# Shaping a nanobody against a Moraxella plasmid stabilization protein

The target, a Moraxella plasmid stabilization protein or one domain of it: MSDYHIEYSPESQLNLEKIAQYYVDVLGYEQAMNLMERIFVAIDSLSFMPMRCPKVHWHSHIHKLVVPSLPYVAYFTISQNPINRVEILQIMHGSKSDAKLIEHYQGFTAF

The starting nanobody: QVQLQESGGGLVQAGGSLRLSCAASGRTDSINLMAWFRQTPGKEREFVAAINRSGSFMLYADSVKGRLTISRGNAKNTVSLQMNVLKPDDTAVYYCAAVVRIGGDDHTYWGQGTQVTVSS

In silico complex, binder last:
Amino acid sequence: MSDYHIEYSPESQLNLEKIAQYYVDVLGYEQAMNLMERIFVAIDSLSFMPMRCPKVHWHSHIHKLVVPSLPYVAYFTISQNPINRVEILQIMHGSKSDAKLIEHYQGFTAF
Amino acid sequence: QVQLQESGGGLVQAGGSLRLSCAASGRTDSINLMAWFRQTPGKEREFVAAINRSGSFMLYADSVKGRLTISRGNAKNTVSLQMNVLKPDDTAVYYCAAVVRIGGDDHTYWGQGTQVTVSS
């Protein structure tokens, strides 16, 4: 089995809802829908060889994916027992400081 | 390249329920996001709800949260919109939409719409 199953944390679901609402407010529904699609396509690519994405320097198990052509970063973990799994922890604007992420995930253990 | 067919519209009393369905055909393997929009005469098309390929993410307009539920069928590119506690303000033509990435570009396909009428 070469593909990873992708799951979204409650926090990442809230992040996505806020991002979508921002685009609706600024650009209207059709363009917002198209932009959200690009985010999902990028995250879906993690089903294939997610370890290609670098780890963050502040945690031994958290990786990051920069969404192509958009200012968003997805933070995720990879596990292989009992199944190949990617868990999306957060999806954040790339301009935001890592400080709150570092504090929140201090001591976090992914299985 | 993608065809969308809505069904399930009709006339219902206020407070009632209705279930819309949308079936995609054609090049459906590249559909990543499906959504419902609605339009009343003289107004712009209004977002209702969207769902991603896996069904793991759903987005709702504030005006419909808690009353309308979008869901996906497992084996087919089909979405449903369960509509509960309907109000006269929900009267509109409901359109299904699908977002497809072809050659690196996003394309949105629309169905022909299905009429929902909510009487007082």

The site is mostly helical. Target Leu16, Tyr29, Met33 and Phe40 offer nonpolar surface to the nanobody's CDR1, CDR2 and framework, while polar target Asn34 and Glu37 lie near CDR3. Numbering is sequential along each chain.

Every structure and outcome here is computed, and none has been tested experimentally. Each step mutates the baseline, the best binder so far.

## 1. Phe57Arg

Does Phe57Arg do anything to predicted binding? Yes, it weakens it greatly. In CDR2, Phe57 rests against target Leu16 and Phe40, whereas the arginine variant cannot be placed reliably. A charged side chain probably makes a poor substitute for a ring on this greasy patch.

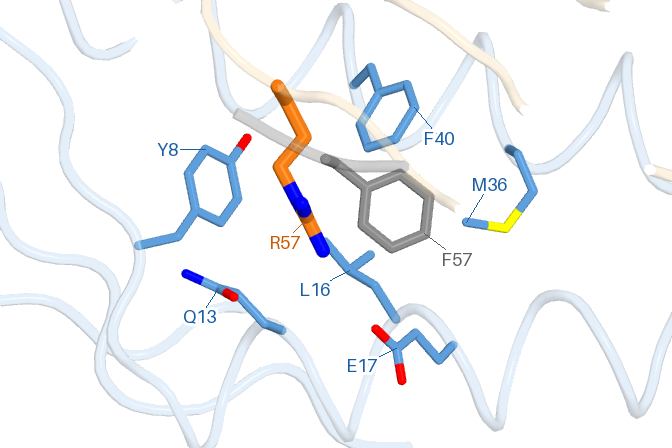
Phe57Arg near target Leu16 and Phe40, with the old side chain gray, the new one orange and target residues blue. These views use one predicted model apiece and draw its polar contacts as dashes; a bond that most other predictions lack is treated as absent in the text.

## 2. Leu33Gly

In what direction, if any, would Leu33Gly move predicted binding? Sharply downward. Leu33 in CDR1 lies against target Met33 and Phe40, and with glycine no dependable complex emerges. Removing the side chain likely leaves a hole and loosens the loop.

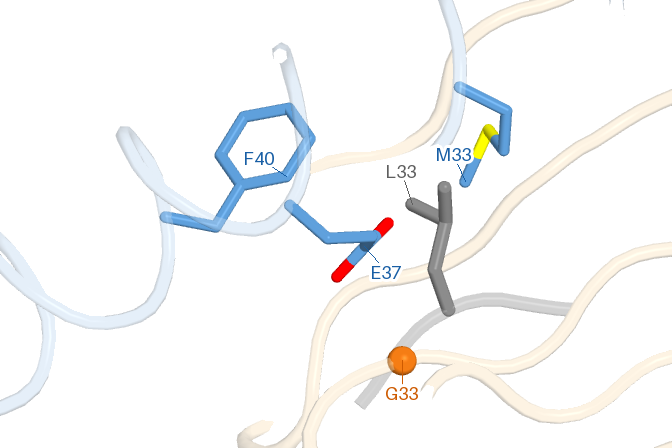
Leu33Gly beside target Met33, Glu37 and Phe40.

## 3. Asn32Asp and Asp106Asn

Would Asn32Asp with Asp106Asn make the modelled binder worse or better? Neither, so the baseline stays. In CDR1, Asp32 gives up a hydrogen bond to target Glu37 and, though touching target Val41, brings negative charge near Glu37 and Asp44. In CDR3, Asn106 replaces a repulsion with hydrogen bonds to target Glu37 and the Asn34 backbone. The effects may cancel.

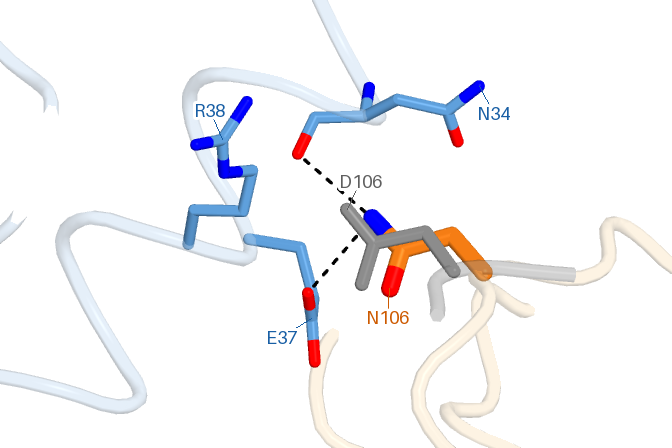
Asp106Asn with target Asn34, Glu37 and Arg38.

## 4. Asn32Met, Leu59Arg and Thr108Asn

With Asn32Met, Leu59Arg and Thr108Asn, is the binder expected to hold on as well as before? No, far less well. In the baseline, Asn32 and CDR3's Thr108 hydrogen-bond to target Glu37 and Asn34 respectively, and CDR2's Leu59 touches target Glu17. The variant's position is too uncertain to show which change matters.

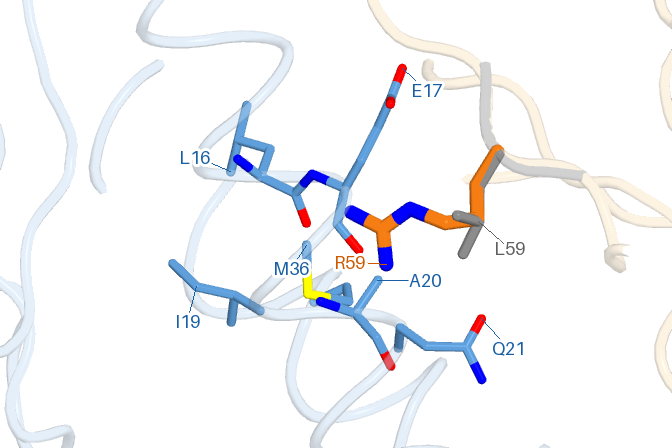
Leu59Arg, with the variant laid onto the earlier pose, near target Glu17 and Ala20.

## 5. Leu33Gly and Ser56Asn

Which direction does predicted binding move with Leu33Gly and Ser56Asn? Downward, again without a trustworthy complex. Ser56 in CDR2 only grazes target Tyr8, and asparagine there apparently cannot make up for losing leucine's contact with target Met33 and Phe40.

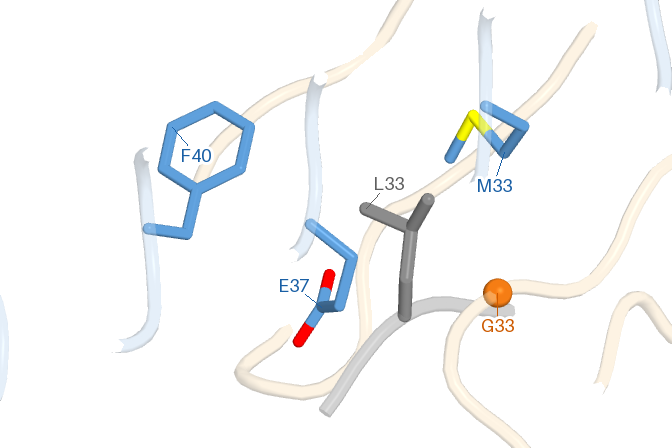
Leu33Gly facing target Met33 and Phe40.

## 6. Asn32Val and Leu59Val

Do Asn32Val and Leu59Val affect computed binding? Yes, they weaken it greatly, leaving the placement uncertain. Valine's side chain cannot supply Asn32's hydrogen bond to target Glu37, and it has less reach than Leu59, which touches target Glu17. Either could be responsible.

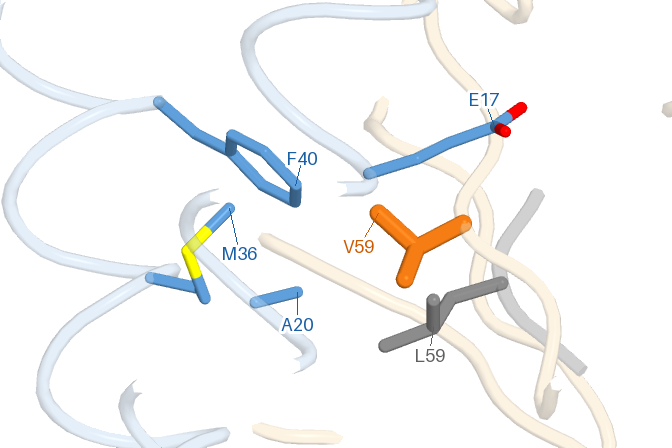
Leu59Val near target Glu17, Ala20 and Met36.

## 7. Val100Ala and Arg101Asn

Where would Val100Ala with Arg101Asn take predicted binding? Sharply upward, making this the new baseline. These CDR3 residues do little directly: Val100 has no steady contact, Ala100 skims target Glu37, and position 101 brushes target Glu37 and Arg38 before and after.

The binder shifts, however. The backbones of its Asn32 and Leu33 now hydrogen-bond to target Glu37, Asn32 meets target Phe40, and Asp106 escapes Glu37's repulsion. The gain plausibly comes from this reseating, though neither mutation can be credited alone.

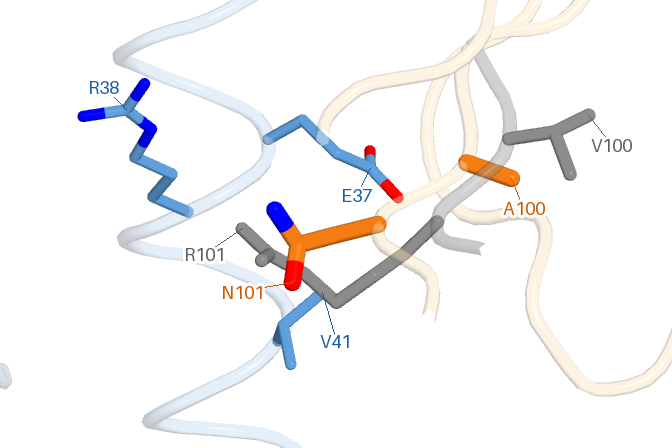
Val100Ala and Arg101Asn near target Glu37, Arg38 and Val41.

## 8. Ser56Met, Leu59Ile and Asp106Gln

Would Ser56Met, Leu59Ile and Asp106Gln make predicted binding worse or better? Worse. Met56 keeps target Tyr8 but loses Gln13, and position 59 moves from target Tyr29 to Ala20. Gln106 trades a salt bridge with target Arg38 for hydrogen bonds to target Glu37 and the Asn34 backbone. CDR1's backbone bonds to Glu37 also disappear, so the losses may outweigh the new bonds.

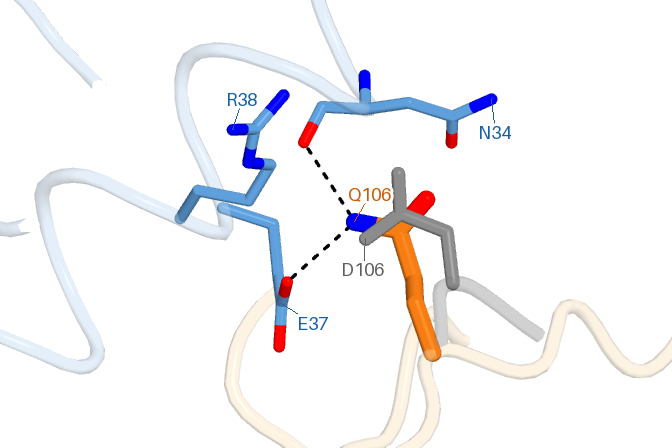
Asp106Gln with target Asn34, Glu37 and Arg38.

## 9. Ala100Phe

Is the Ala100Phe variant expected to hold on as well as before? Yes, about as well, and the baseline keeps alanine. Ala100 only skims target Glu37, and phenylalanine finds no lasting partner. Bulk seems to add little when it does not engage the target.

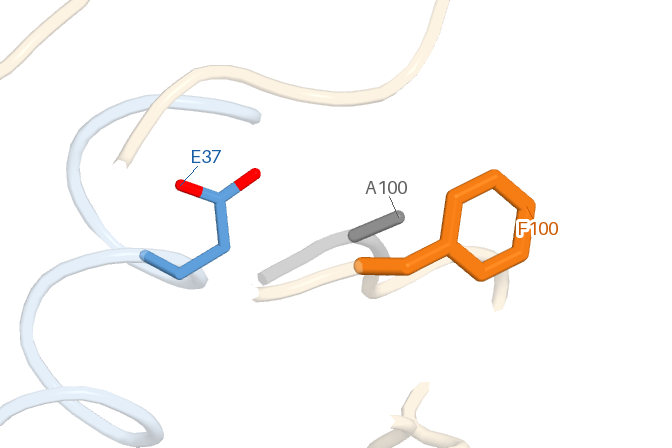
Ala100Phe near target Glu37.

## 10. Asn32Tyr

Which way does modelled binding move with Asn32Tyr? Upward, and the tyrosine is carried forward. Asn32 touches target Phe40 and hydrogen-bonds to target Asp44 and, through its backbone, Glu37. Tyr32 instead lies across target Phe40, Val41 and Asp44, and binder Asn101 also reaches Val41. Covering this partly nonpolar surface with a ring appears to outweigh CDR1's lost hydrogen bonds and Asp106's renewed closeness to target Glu37.

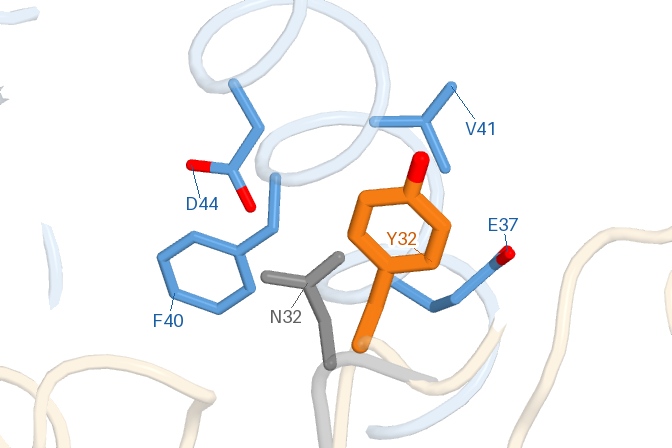
Asn32Tyr beside target Phe40, Val41 and Asp44.

## 11. Phe57Met

Does Phe57Met do anything to predicted binding? Yes, it weakens it greatly. Phe57 by now nestles among target Leu16, Ala20, Met36 and Phe40, while the methionine variant has no reliable placement. Since arginine also fares badly, the patch seems to need a broad, rigid ring, with greasiness alone falling short.

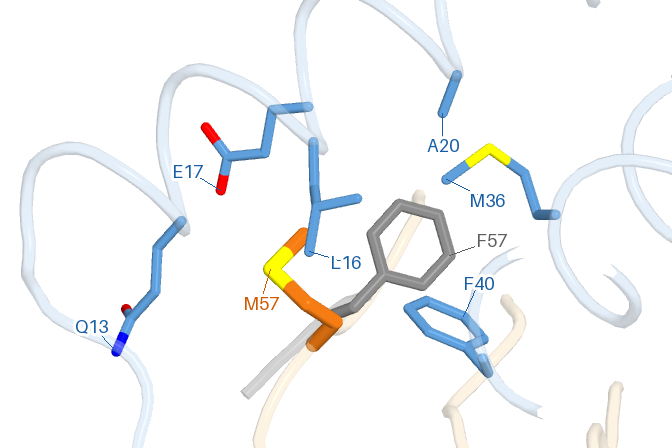
Phe57Met among target Leu16, Ala20, Met36 and Phe40.

## 12. Ala35His

In what direction would Ala35His move computed binding? Steeply downward. Both residues at this CDR1 position touch target Met33, but histidine rearranges the neighborhood. Binder Phe37 and Ala50 lose Met33, binder Phe57 and Leu59 pick it up, and Leu59 leaves target Val24. The larger, polar ring probably crowds a space suited to a methyl group.

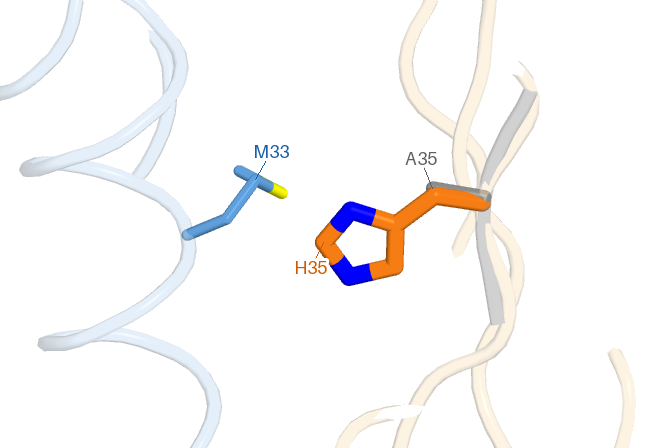
Ala35His against target Met33.

## 13. Leu33Tyr and Arg53Lys

Would Leu33Tyr with Arg53Lys make the modelled binder worse or better? Much worse, with no dependable complex. Leu33 fits among target Met33, Met36, Glu37 and Phe40, and CDR2's Arg53 forms a salt bridge with target Asp44. Lysine preserves the charge, so an oversized tyrosine is the likelier cause, although this pair cannot prove it.

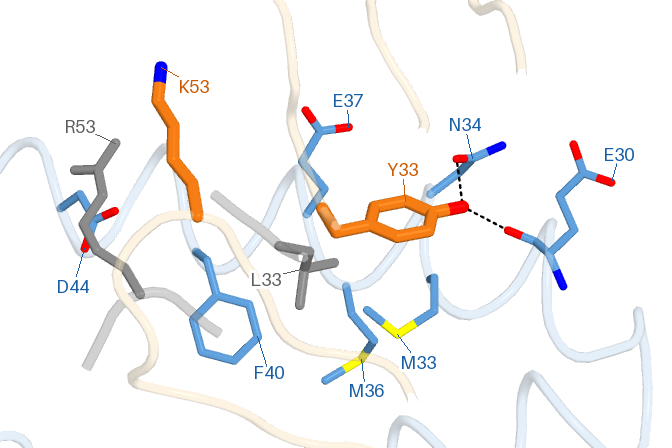
Leu33Tyr and Arg53Lys with target Met33, Met36, Phe40 and Asp44.

## 14. Asp105Glu

Is the Asp105Glu variant predicted to hold on as well as before? Yes, about as well, so the baseline stands. Neither acid makes steady contact from this CDR3 position, which may be why the extra length goes unnoticed.

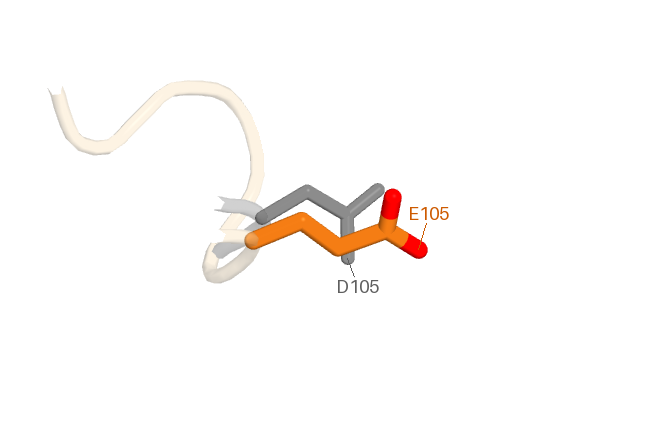
Asp105Glu, with no target residue close enough to draw.

## 15. Leu33Ile, Ser56Ala and Asp106Pro

Which direction does predicted binding move with Leu33Ile, Ser56Ala and Asp106Pro? Upward, and all three enter the baseline. Ile33 keeps leucine's partners, and Ala56 touches target Tyr8 and Gln13 as serine does. Pro106 rests on target Asn34 and Glu37, giving up both aspartate's repulsion from Glu37 and its salt bridge with target Arg38.

Binder Asp105 takes over that bridge, and binder Gly104 adds a backbone hydrogen bond to Arg38. This tidier charge arrangement may explain the gain, but no mutation is tested alone.

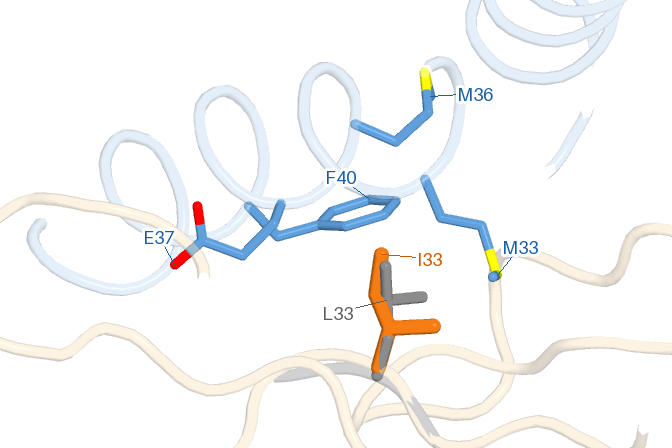
Leu33Ile among target Met33, Met36, Glu37 and Phe40.

## 16. Ala50Thr and Thr108Ile

Do Ala50Thr and Thr108Ile change expected binding? Yes, they weaken it. Position 50 in CDR2 grazes target Met33 either way, while position 108 goes from brushing target Asn34 to lying against target Glu30. CDR1 gains hydrogen bonds to target Glu37 and Asp44, but binder Asn101 and Gly104 lose theirs to target Glu37 and Arg38. Loosening CDR3 may be the greater cost.

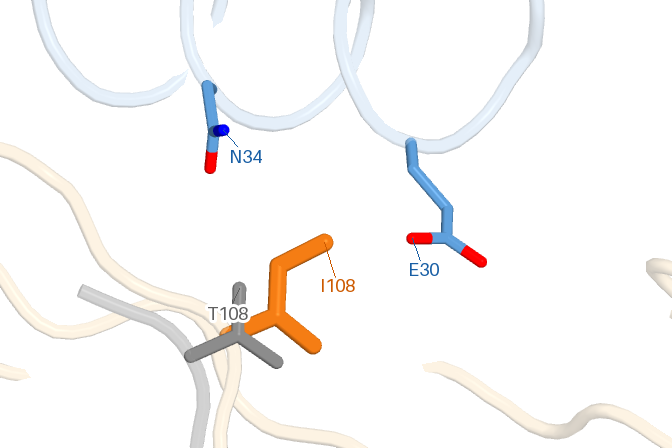
Thr108Ile near target Glu30 and Asn34.

## 17. Arg53Lys and Ala100Leu

Where would Arg53Lys with Ala100Leu take modelled binding? Downward. Lys53 retains the salt bridge to target Asp44, and Leu100 skims target Glu37 as alanine does. Binder Tyr32 even gains a hydrogen bond to Asp44, so the contacts leave this decline unexplained.

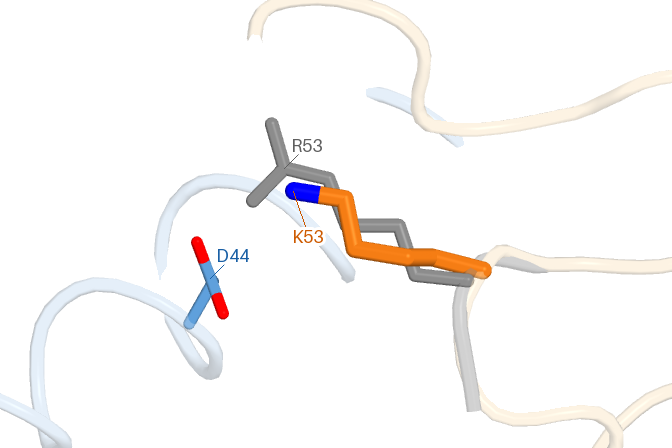
Arg53Lys facing target Asp44.

## 18. Tyr32Glu

Would Tyr32Glu make predicted binding worse or better? Worse. Glu32 still reaches target Phe40 and Val41, but it swaps the ring for a negative charge near target Asp44 and also touches target Glu37. Binder Asn101 loses target Val41, and Gly104 its bond to target Arg38. Repulsion and poorer coverage probably both contribute.

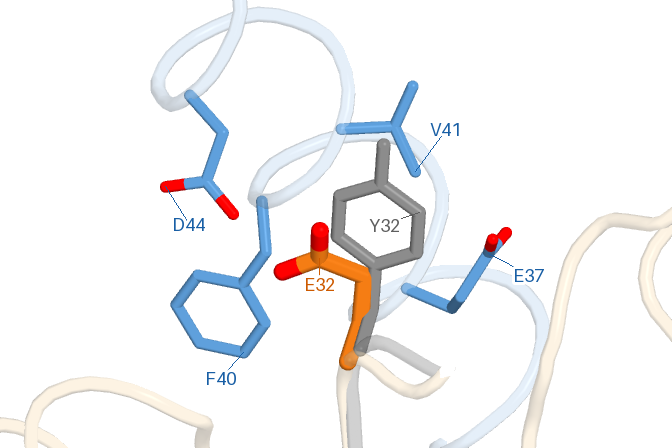
Tyr32Glu among target Glu37, Phe40, Val41 and Asp44.

## What this target wants

The best design comes from step 15 and carries Asn32Tyr, Leu33Ile, Ser56Ala, Val100Ala, Arg101Asn and Asp106Pro. It is predicted to bind far better than the start, with a confidently modelled interface.

Its sequence: QVQLQESGGGLVQAGGSLRLSCAASGRTDSIYIMAWFRQTPGKEREFVAAINRSGAFMLYADSVKGRLTISRGNAKNTVSLQMNVLKPDDTAVYYCAAVANIGGDPHTYWGQGTQVTVSS

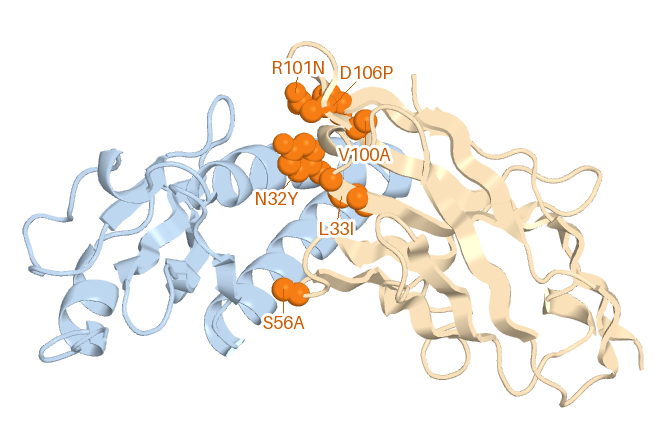
The final complex, with the target pale blue, the binder pale orange and side chains that differ from the start as orange spheres.

The predictions favor a closely fitted nonpolar core around target Met33, Met36 and Phe40. On the binder, that means phenylalanine at 57, leucine or isoleucine at 33, tyrosine at 32 and a small residue at 35. Binder Phe47 and Leu59 extend the contact to target Tyr29.

Around the core, they favor complementary polar groups: binder Arg53 opposite target Asp44, Asn101 bonded to target Glu37, and Gly104 and Asp105 holding target Arg38, with uncharged Pro106 alongside. These are supported mainly by contacts and combined mutations, so their individual worth is less certain.

The predictions argue against replacing the ring at binder position 57, emptying or probably overfilling 33, crowding 35, or placing an acid at 32 beside target Glu37 and Asp44.